Engineer: The target is the bacterial transcriptional regulator MntR.

Target sequence: MQKNAVLTASQEDYLEAIYQISADKMAARAKDIANFLDVKASSVTGALRTLSSFGLVNYAPYDLITLTKEGKAVAEEIVRRHLALQEFLVSVLGVDAKEADEAACKMEHSVPKNIVDRFIQYADYVKRCPKGGITWDSGFGYYCKHGCTQEEGCSHCKDGCTNKD

Starting minibinder sequence: GEEEEKERIRREINEYLRKLIPFAPDKSDERYVRYQALPIRKDIEKMSLEELKKLRNMLSIMVAPAKKAYEKREAEKN

Predicted structure:
């Protein structure tokens, strides 16, 4: 079993699909995956064989497909990236939710983890400090120039934080 | 060489960041996007070639939807 296999965007889409179908139906079938991804059944069969060989999916009894512990961890990270990118596009750039979802789907497979983390921190800052006034500094993360920390949030910015900088 | 390729991609990244700033829906968000771009610019000096290519691709995907949203908001003001 290879822990550090590099997955294609398509393979990541399959893991995400299985993850989301399983949350709704307890387990996935090849037909459900094909419908979810709008692909042919033969494509699903091939992708599942490859993902099984990587130790990321199982064939359970009654032709059910489940994620291994490792497969679930990969799927959860992909979902985290998607939501972070979508939130940034909507909250910071004002993109319509549907178009933000589509753009996030295109980006989620190639974005470095550390870059995603910066966008998450920025989107979180926007929710807590809508007026701005926080400066990113490498190695320190976001902080309010009024002394608030990320853990505390920034109550001063909700009350019309004065920004003279 | 590799360092020349990195520097070219860094320039492309900076251009995408400059395009995104005016698409922010609010003046305070525009200023904050500019502040956010500063830390990314510092980070790209330390990124590998592969990381730079990935970041460039991500930013290029953001430009069109951000521009479309901006144009829609400007049309609705009229």
């Amino acid at each position: 079993m290879q822990k550090n296999a590099v997955l294609t965007a398509s393979q990541e889409d399959y893991l995400e699909a299985i993850y989301q179908i399983s949350a709704d139906k307890m387990a996935a079938r090849a037909k459900d995956i094909a419908n979810f991804l709008d692909v042919k059944a033969s494509s699903v069969t091939g992708a599942l064989r490859t993902l099984s060989s990587f130790g990321l999916v199982n064939y359970a009894p009654y032709d059910l497909i489940t994620l291994t512990k490792e497969g679930k961890a990969v799927a959860e990270e992909i979902v985290r990236r998607h939501l972070a990118l979508q939130e940034f596009l909507v909250s910071v750039l004002g993109v319509d939710a549907k178009e933000a979802d589509e753009a996030a789907c295109k980006m989620e497979h190639s974005v470095p983890k550390n870059i995603v983390d910066r966008f998450i921190q920025y989107a979180d800052y926007v929710k807590r400090c809508p007026k701005g006034g926080i400066t990113w500094d490498s190695g320190f993360g976001y902080y309010c120039k009024h002394g608030c920390t990320q853990e505390e949030g920034c109550s001063h910015c909700k009350d019309g934080c004065t920004n003279k900088d | 060489g590799e360092e020349e390729e990195k520097e070219r991609i860094r320039r492309e990244i900076n251009e995408y960041l400059r395009k995104l700033i005016p698409f922010a829906p609010d003046k305070s968000d525009e200023r904050y996007v500019r502040y956010q771009a500063l830390p990314i610019r510092k980070d790209i000096e330390k990124m590998s070639l592969e990381e730079l290519k990935k970041l460039r691709n991500m930013l290029s995907i953001m430009v069109a939807p951000a521009k479309k949203a901006y144009e829609k908001r400007e049309a609705e003001k009229n």

Analyst: All structures and binding effects here are computed rather than measured, and may be mistaken.

Engineer: The first trial is Y32M, in binder helix 2. The tyrosine lies against target Y122, Y125, I134 and Y142. What happens?

Analyst: The edit is predicted to strengthen binding and becomes the current lead. M32 touches target Y122 and V126, and its backbone hydrogen-bonds to Y122. A flexible nonpolar chain may fit here more easily than a rigid ring.

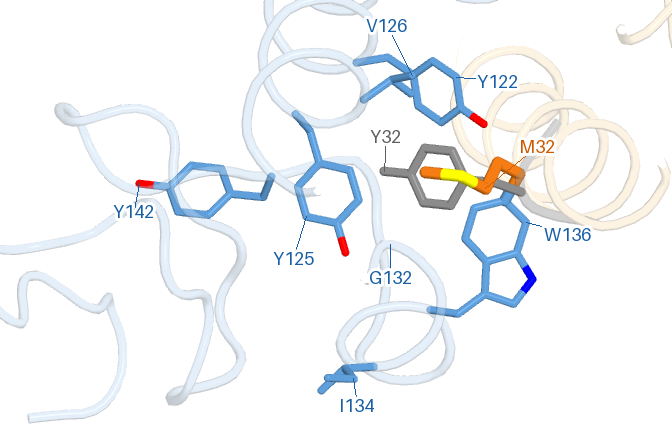
Y32M near target Y122, Y125 and V126, with the old side chain gray, the new one orange and target residues blue. These views use one predicted model apiece and draw its polar contacts as dashes; the text goes by what most predictions agree on, which may be fewer bonds.

Engineer: What about M32L/A66Y? M32 has those contacts, and A66, in binder helix 3, rests on target L93.

Analyst: That pair is expected to hurt, so it is dropped. No reliable pose emerges. Leucine's branching or tyrosine's bulk could be responsible, but their effects cannot be separated.

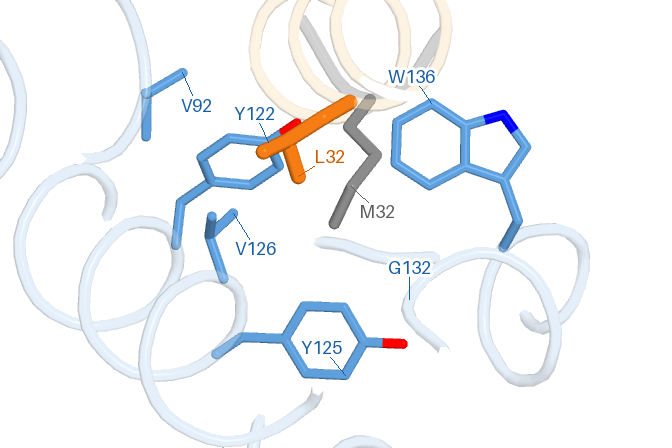
M32L, overlaid on the earlier design's pose, near target V92, Y122 and V126.

Engineer: E30Q removes a charge from binder helix 2, at a position with no stable target contact. Does it matter?

Analyst: It is predicted to weaken binding, and E30 stays. The variant cannot be placed with confidence, and the contacts do not explain the loss.

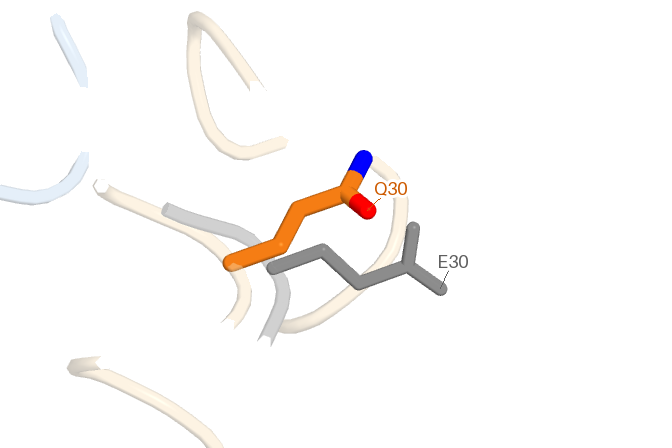
E30Q, overlaid on the earlier design's pose, with no target residue close enough to draw.

Engineer: Next is Q36F, also in helix 2, where the glutamine touches target Y122.

Analyst: This is predicted to improve binding and joins the current lead. F36 nestles against target F88, F119 and Y122, an aromatic patch that probably suits a nonpolar ring. The pose shifts too: binder R31 reaches target Y125 and G132 and hydrogen-bonds to the C129 backbone, while binder I40 leaves target F119.

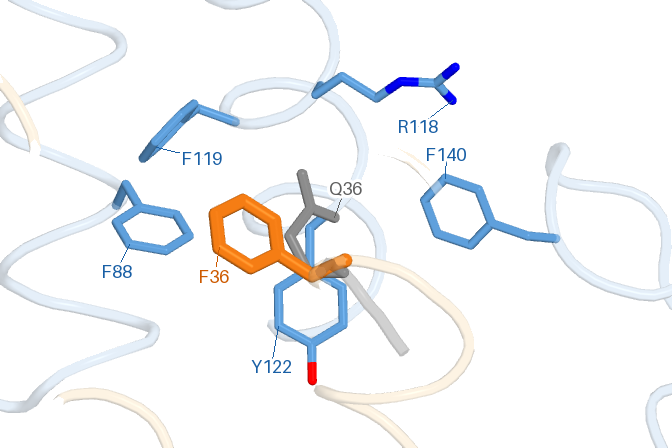
Q36F with target F88, R118, F119 and Y122.

Engineer: And Y35F next door? That tyrosine leans on target Y122 and Y125.

Analyst: Predicted binding is essentially unchanged, so Y35 remains. Phenylalanine keeps both contacts and adds target F140 and G141, suggesting that the hydroxyl is dispensable.

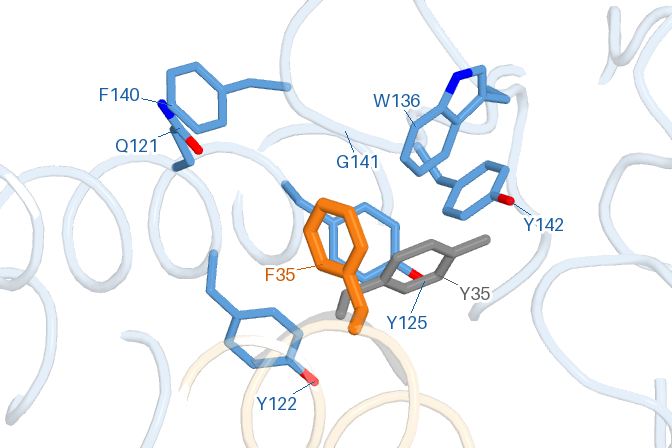
Y35F with target Y122, Y125, F140 and G141.

Engineer: P25I/P65V replaces two binder prolines. P25, in a loop, touches target L93 and G94, while P65, in helix 3, touches target V95. How does it fare?

Analyst: Together the edits are predicted to boost binding, and both carry forward. I25 forms a backbone-to-backbone hydrogen bond with target V92, and V65 contacts target V95 and A103. Binder L20 gains target L93, binder I40 gains target I115, and binder Y35 hydrogen-bonds to the target's W136 backbone, although binder E51 and I61 lose contacts. Replacing proline frees a backbone NH, which might help the loop pair with the target or steady the helix. Neither edit can be credited alone.

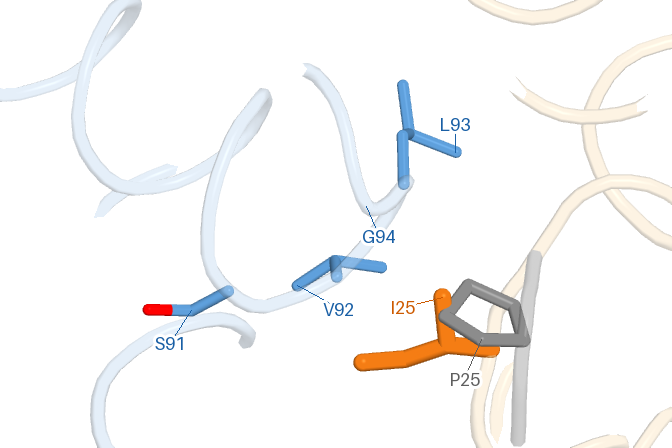
P25I with target S91, V92, L93 and G94.

Engineer: What does M62Q do? This helix 3 methionine sits among target F88, L89, L93, M107 and F119.

Analyst: It is predicted to impair binding severely, so M62 is kept. There is no dependable pose to inspect. Glutamine is similar in size, so the likely problem is burying a polar amide in a hydrophobic pocket.

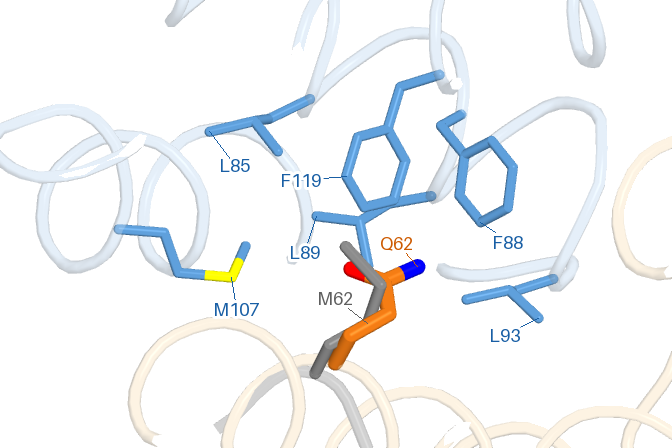
M62Q, overlaid on the earlier design's pose, with target F88, L89, L93, M107 and F119.

Engineer: Consider D26F/R34E. Binder loop residue D26 grazes target Y122 and V126, and R34, in helix 2, has no lasting target contact.

Analyst: The combination is predicted to diminish binding and is set aside. F26 meets target V126, while E34 still has no steady partner. The pose moves, adding a hydrogen bond from binder D43 to target N114 but breaking those from binder R31 and M32 to target C129 and Y122. Binder Y35 also leaves target Y125. These losses may outweigh the gains, and either edit could be the cause.

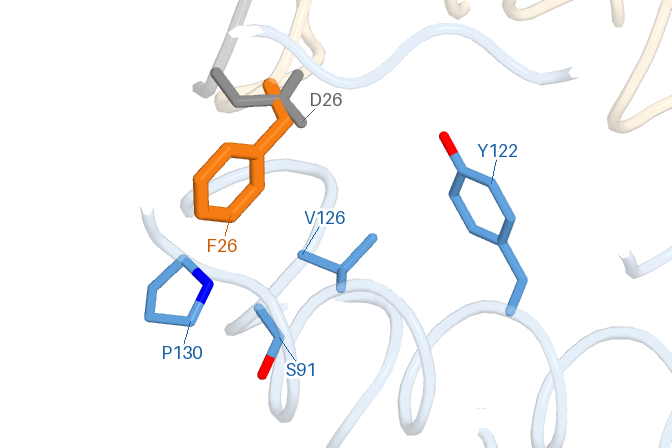
D26F with target S91, Y122, V126 and P130.

Engineer: What if that same unengaged arginine changes alone, as R34Y?

Analyst: Binding is expected to stay about level, and the current lead keeps R34. Y34 only brushes target W136, while binder Y35 loses its hold on that tryptophan. The new ring apparently finds little surface to cover.

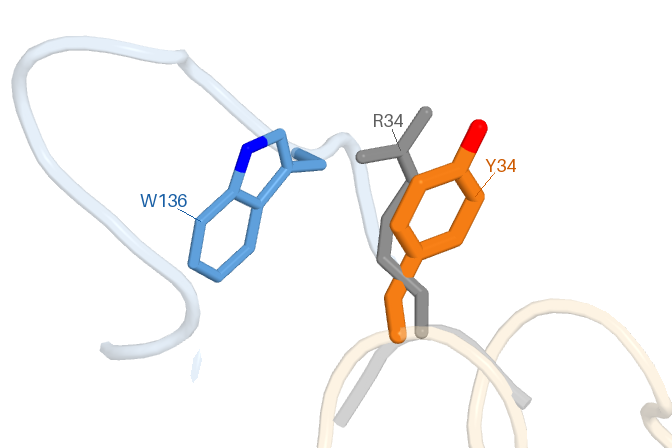
R34Y beside target W136.

Engineer: How about Y35L? Binder Y35 now contacts target Y122, Y125 and W136, with a hydrogen bond to the W136 backbone.

Analyst: The prediction shows no real change, so the edit is not adopted. L35 retains target Y122 and Y125 and picks up I134 and Y142. Since tyrosine, phenylalanine and leucine perform alike, hydrophobic bulk may be enough here.

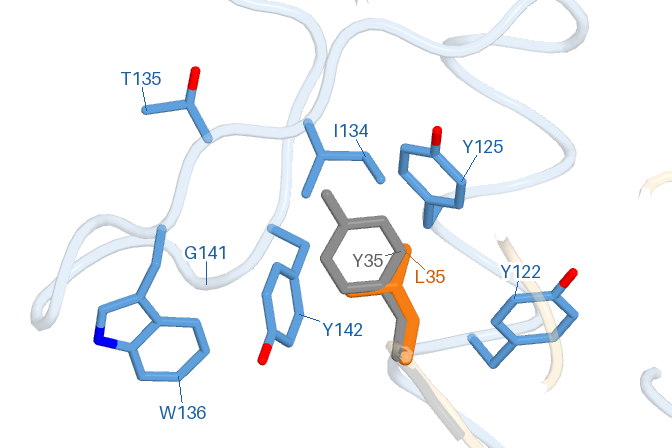
Y35L with target Y122, Y125, I134, W136 and Y142.

Engineer: L59D is in binder helix 3, where the leucine only skims target F119. What is the effect?

Analyst: It is predicted to weaken binding sharply, and L59 stays. D59 makes no consistent target contact, and binder R31 and M32 lose their hydrogen bonds to the target, though binder I25 gains contacts. The leucine's faint contact hardly explains so large a loss. It may support the binder's own core, where a charge would be costly.

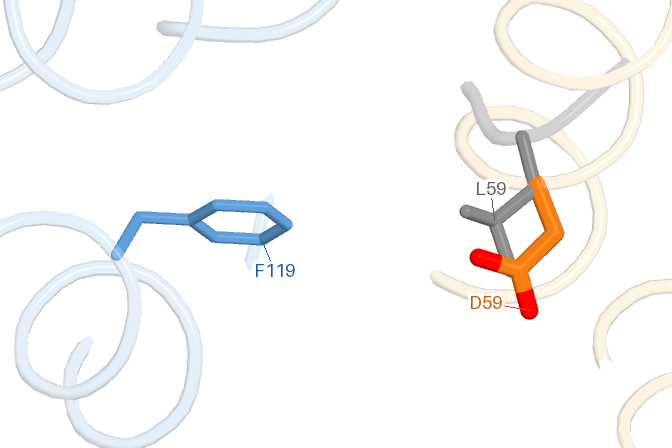
L59D beside target F119.

Engineer: F36Q puts the original glutamine into the current lead. Binder F36 now touches target F88, R118, F119 and Y122.

Analyst: The reversal is expected to hurt and is discarded. Q36 scarcely reaches target R118 and Y122, and binder L20 and R31 lose contacts while I25 gains some. This supports the idea that the aromatic patch needs a nonpolar partner.

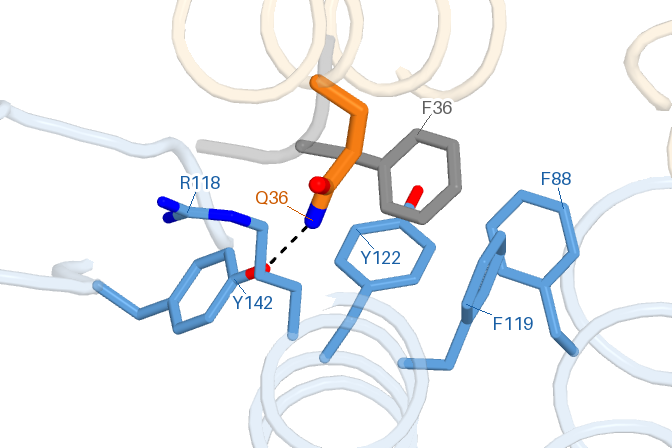
F36Q with target F88, R118, F119 and Y122.

Engineer: And F36Y, which adds a hydroxyl to the ring making those same contacts?

Analyst: That is predicted to impair binding, so F36 holds its place. Y36 keeps target R118, F119 and Y122 and hydrogen-bonds to the F119 backbone, but loses F88. The pose shifts, and binder R31 and M32 lose their hydrogen bonds to the target. Accommodating the hydroxyl seems to cost more than its bond returns.

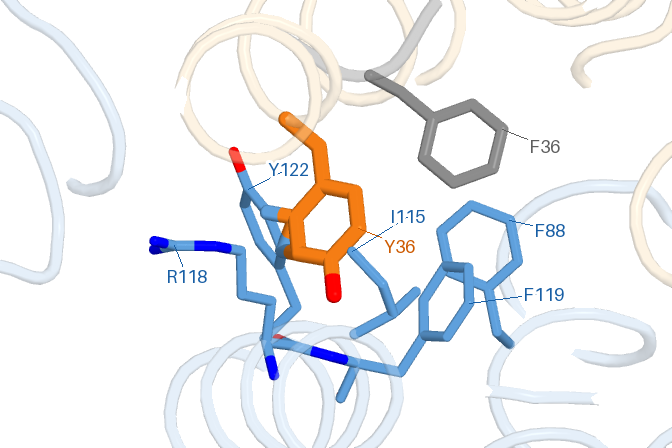
F36Y with target F88, I115, R118, F119 and Y122.

Engineer: What about K68H/A69T in helix 3? Binder K68 forms a salt bridge with target E99, and binder A69 touches target V95.

Analyst: Modelled binding is about the same, and neither edit is kept. H68 has only glancing contact with target E99, while T69 still meets V95. The salt bridge appears dispensable, at least in this pairing.

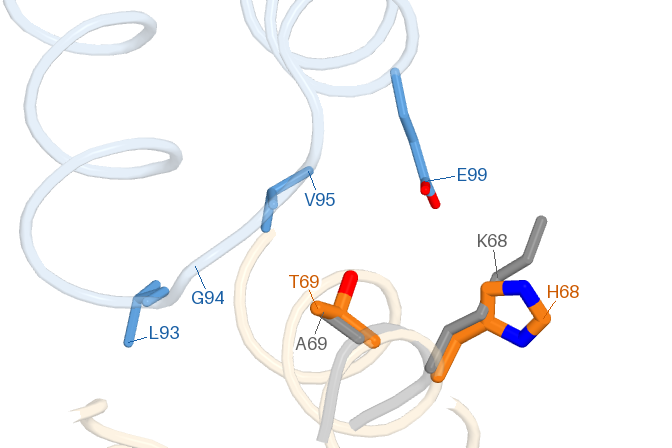
K68H/A69T with target L93, G94, V95 and E99.

Engineer: F23Y is in binder helix 1, where the phenylalanine lightly touches target V92 and L93. What follows?

Analyst: It is expected to make little difference, so F23 remains. Y23 just grazes target L93, and this peripheral site probably leaves room for a hydroxyl.

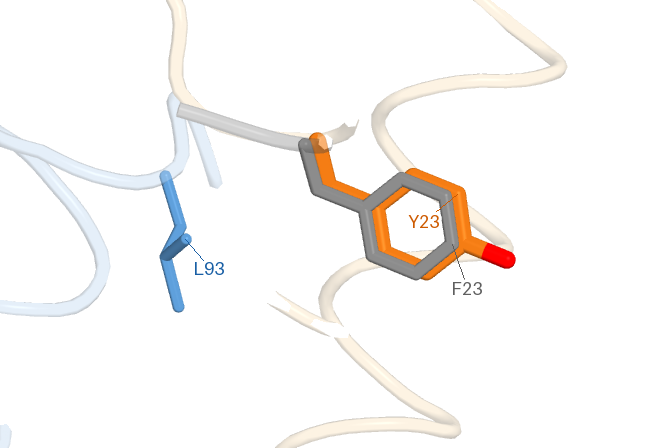
F23Y beside target L93.

Engineer: Which design comes out best overall?

Analyst: The current lead, carrying P25I/Y32M/Q36F/P65V. Together these edits are predicted to strengthen binding greatly over the start, and the interface is modelled with confidence.

Final sequence: GEEEEKERIRREINEYLRKLIPFAIDKSDERMVRYFALPIRKDIEKMSLEELKKLRNMLSIMVAVAKKAYEKREAEKN

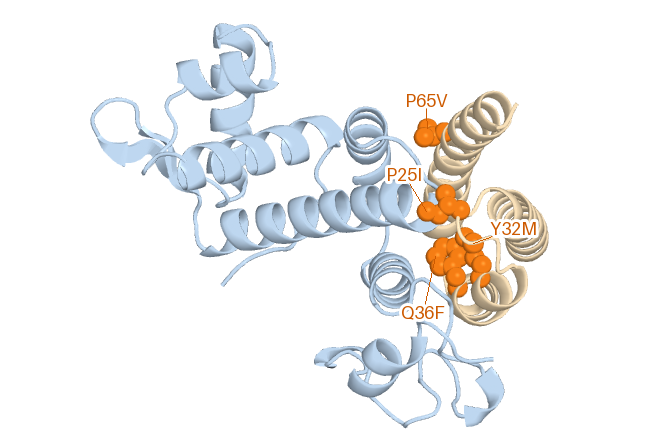
The final complex, with the target pale blue, the binder pale orange and the side chains of P25I/Y32M/Q36F/P65V as orange spheres.

Engineer: So what does this target want from a binder?

Analyst: The predictions favor nonpolar side chains on binder helices 2 and 3, covering the target's hydrophobic surface around F88, L93, M107, F119 and Y122. At the center, they prefer methionine at binder position 62, phenylalanine at 36 and methionine over tyrosine at 32. Position 35 accepts tyrosine, phenylalanine or leucine. Isoleucine at 25 and valine at 65 are favored over prolines, though only tested as a pair.

Binder I40, L55, M58 and I61 extend the modelled hydrophobic contact. Binder R31 hydrogen-bonds to the target's C129 backbone, and binder D43 pairs with target R118, but no trial tests these positions.

The predictions argue most strongly against a polar amide at binder position 62 or a negative charge at 59. They also disfavor glutamine or tyrosine at 36, E30Q, and the pairs M32L/A66Y and D26F/R34E. They favor preserving the nonpolar fit over adding a hydrogen bond that disturbs it, and taking care even with residues that hardly reach the target.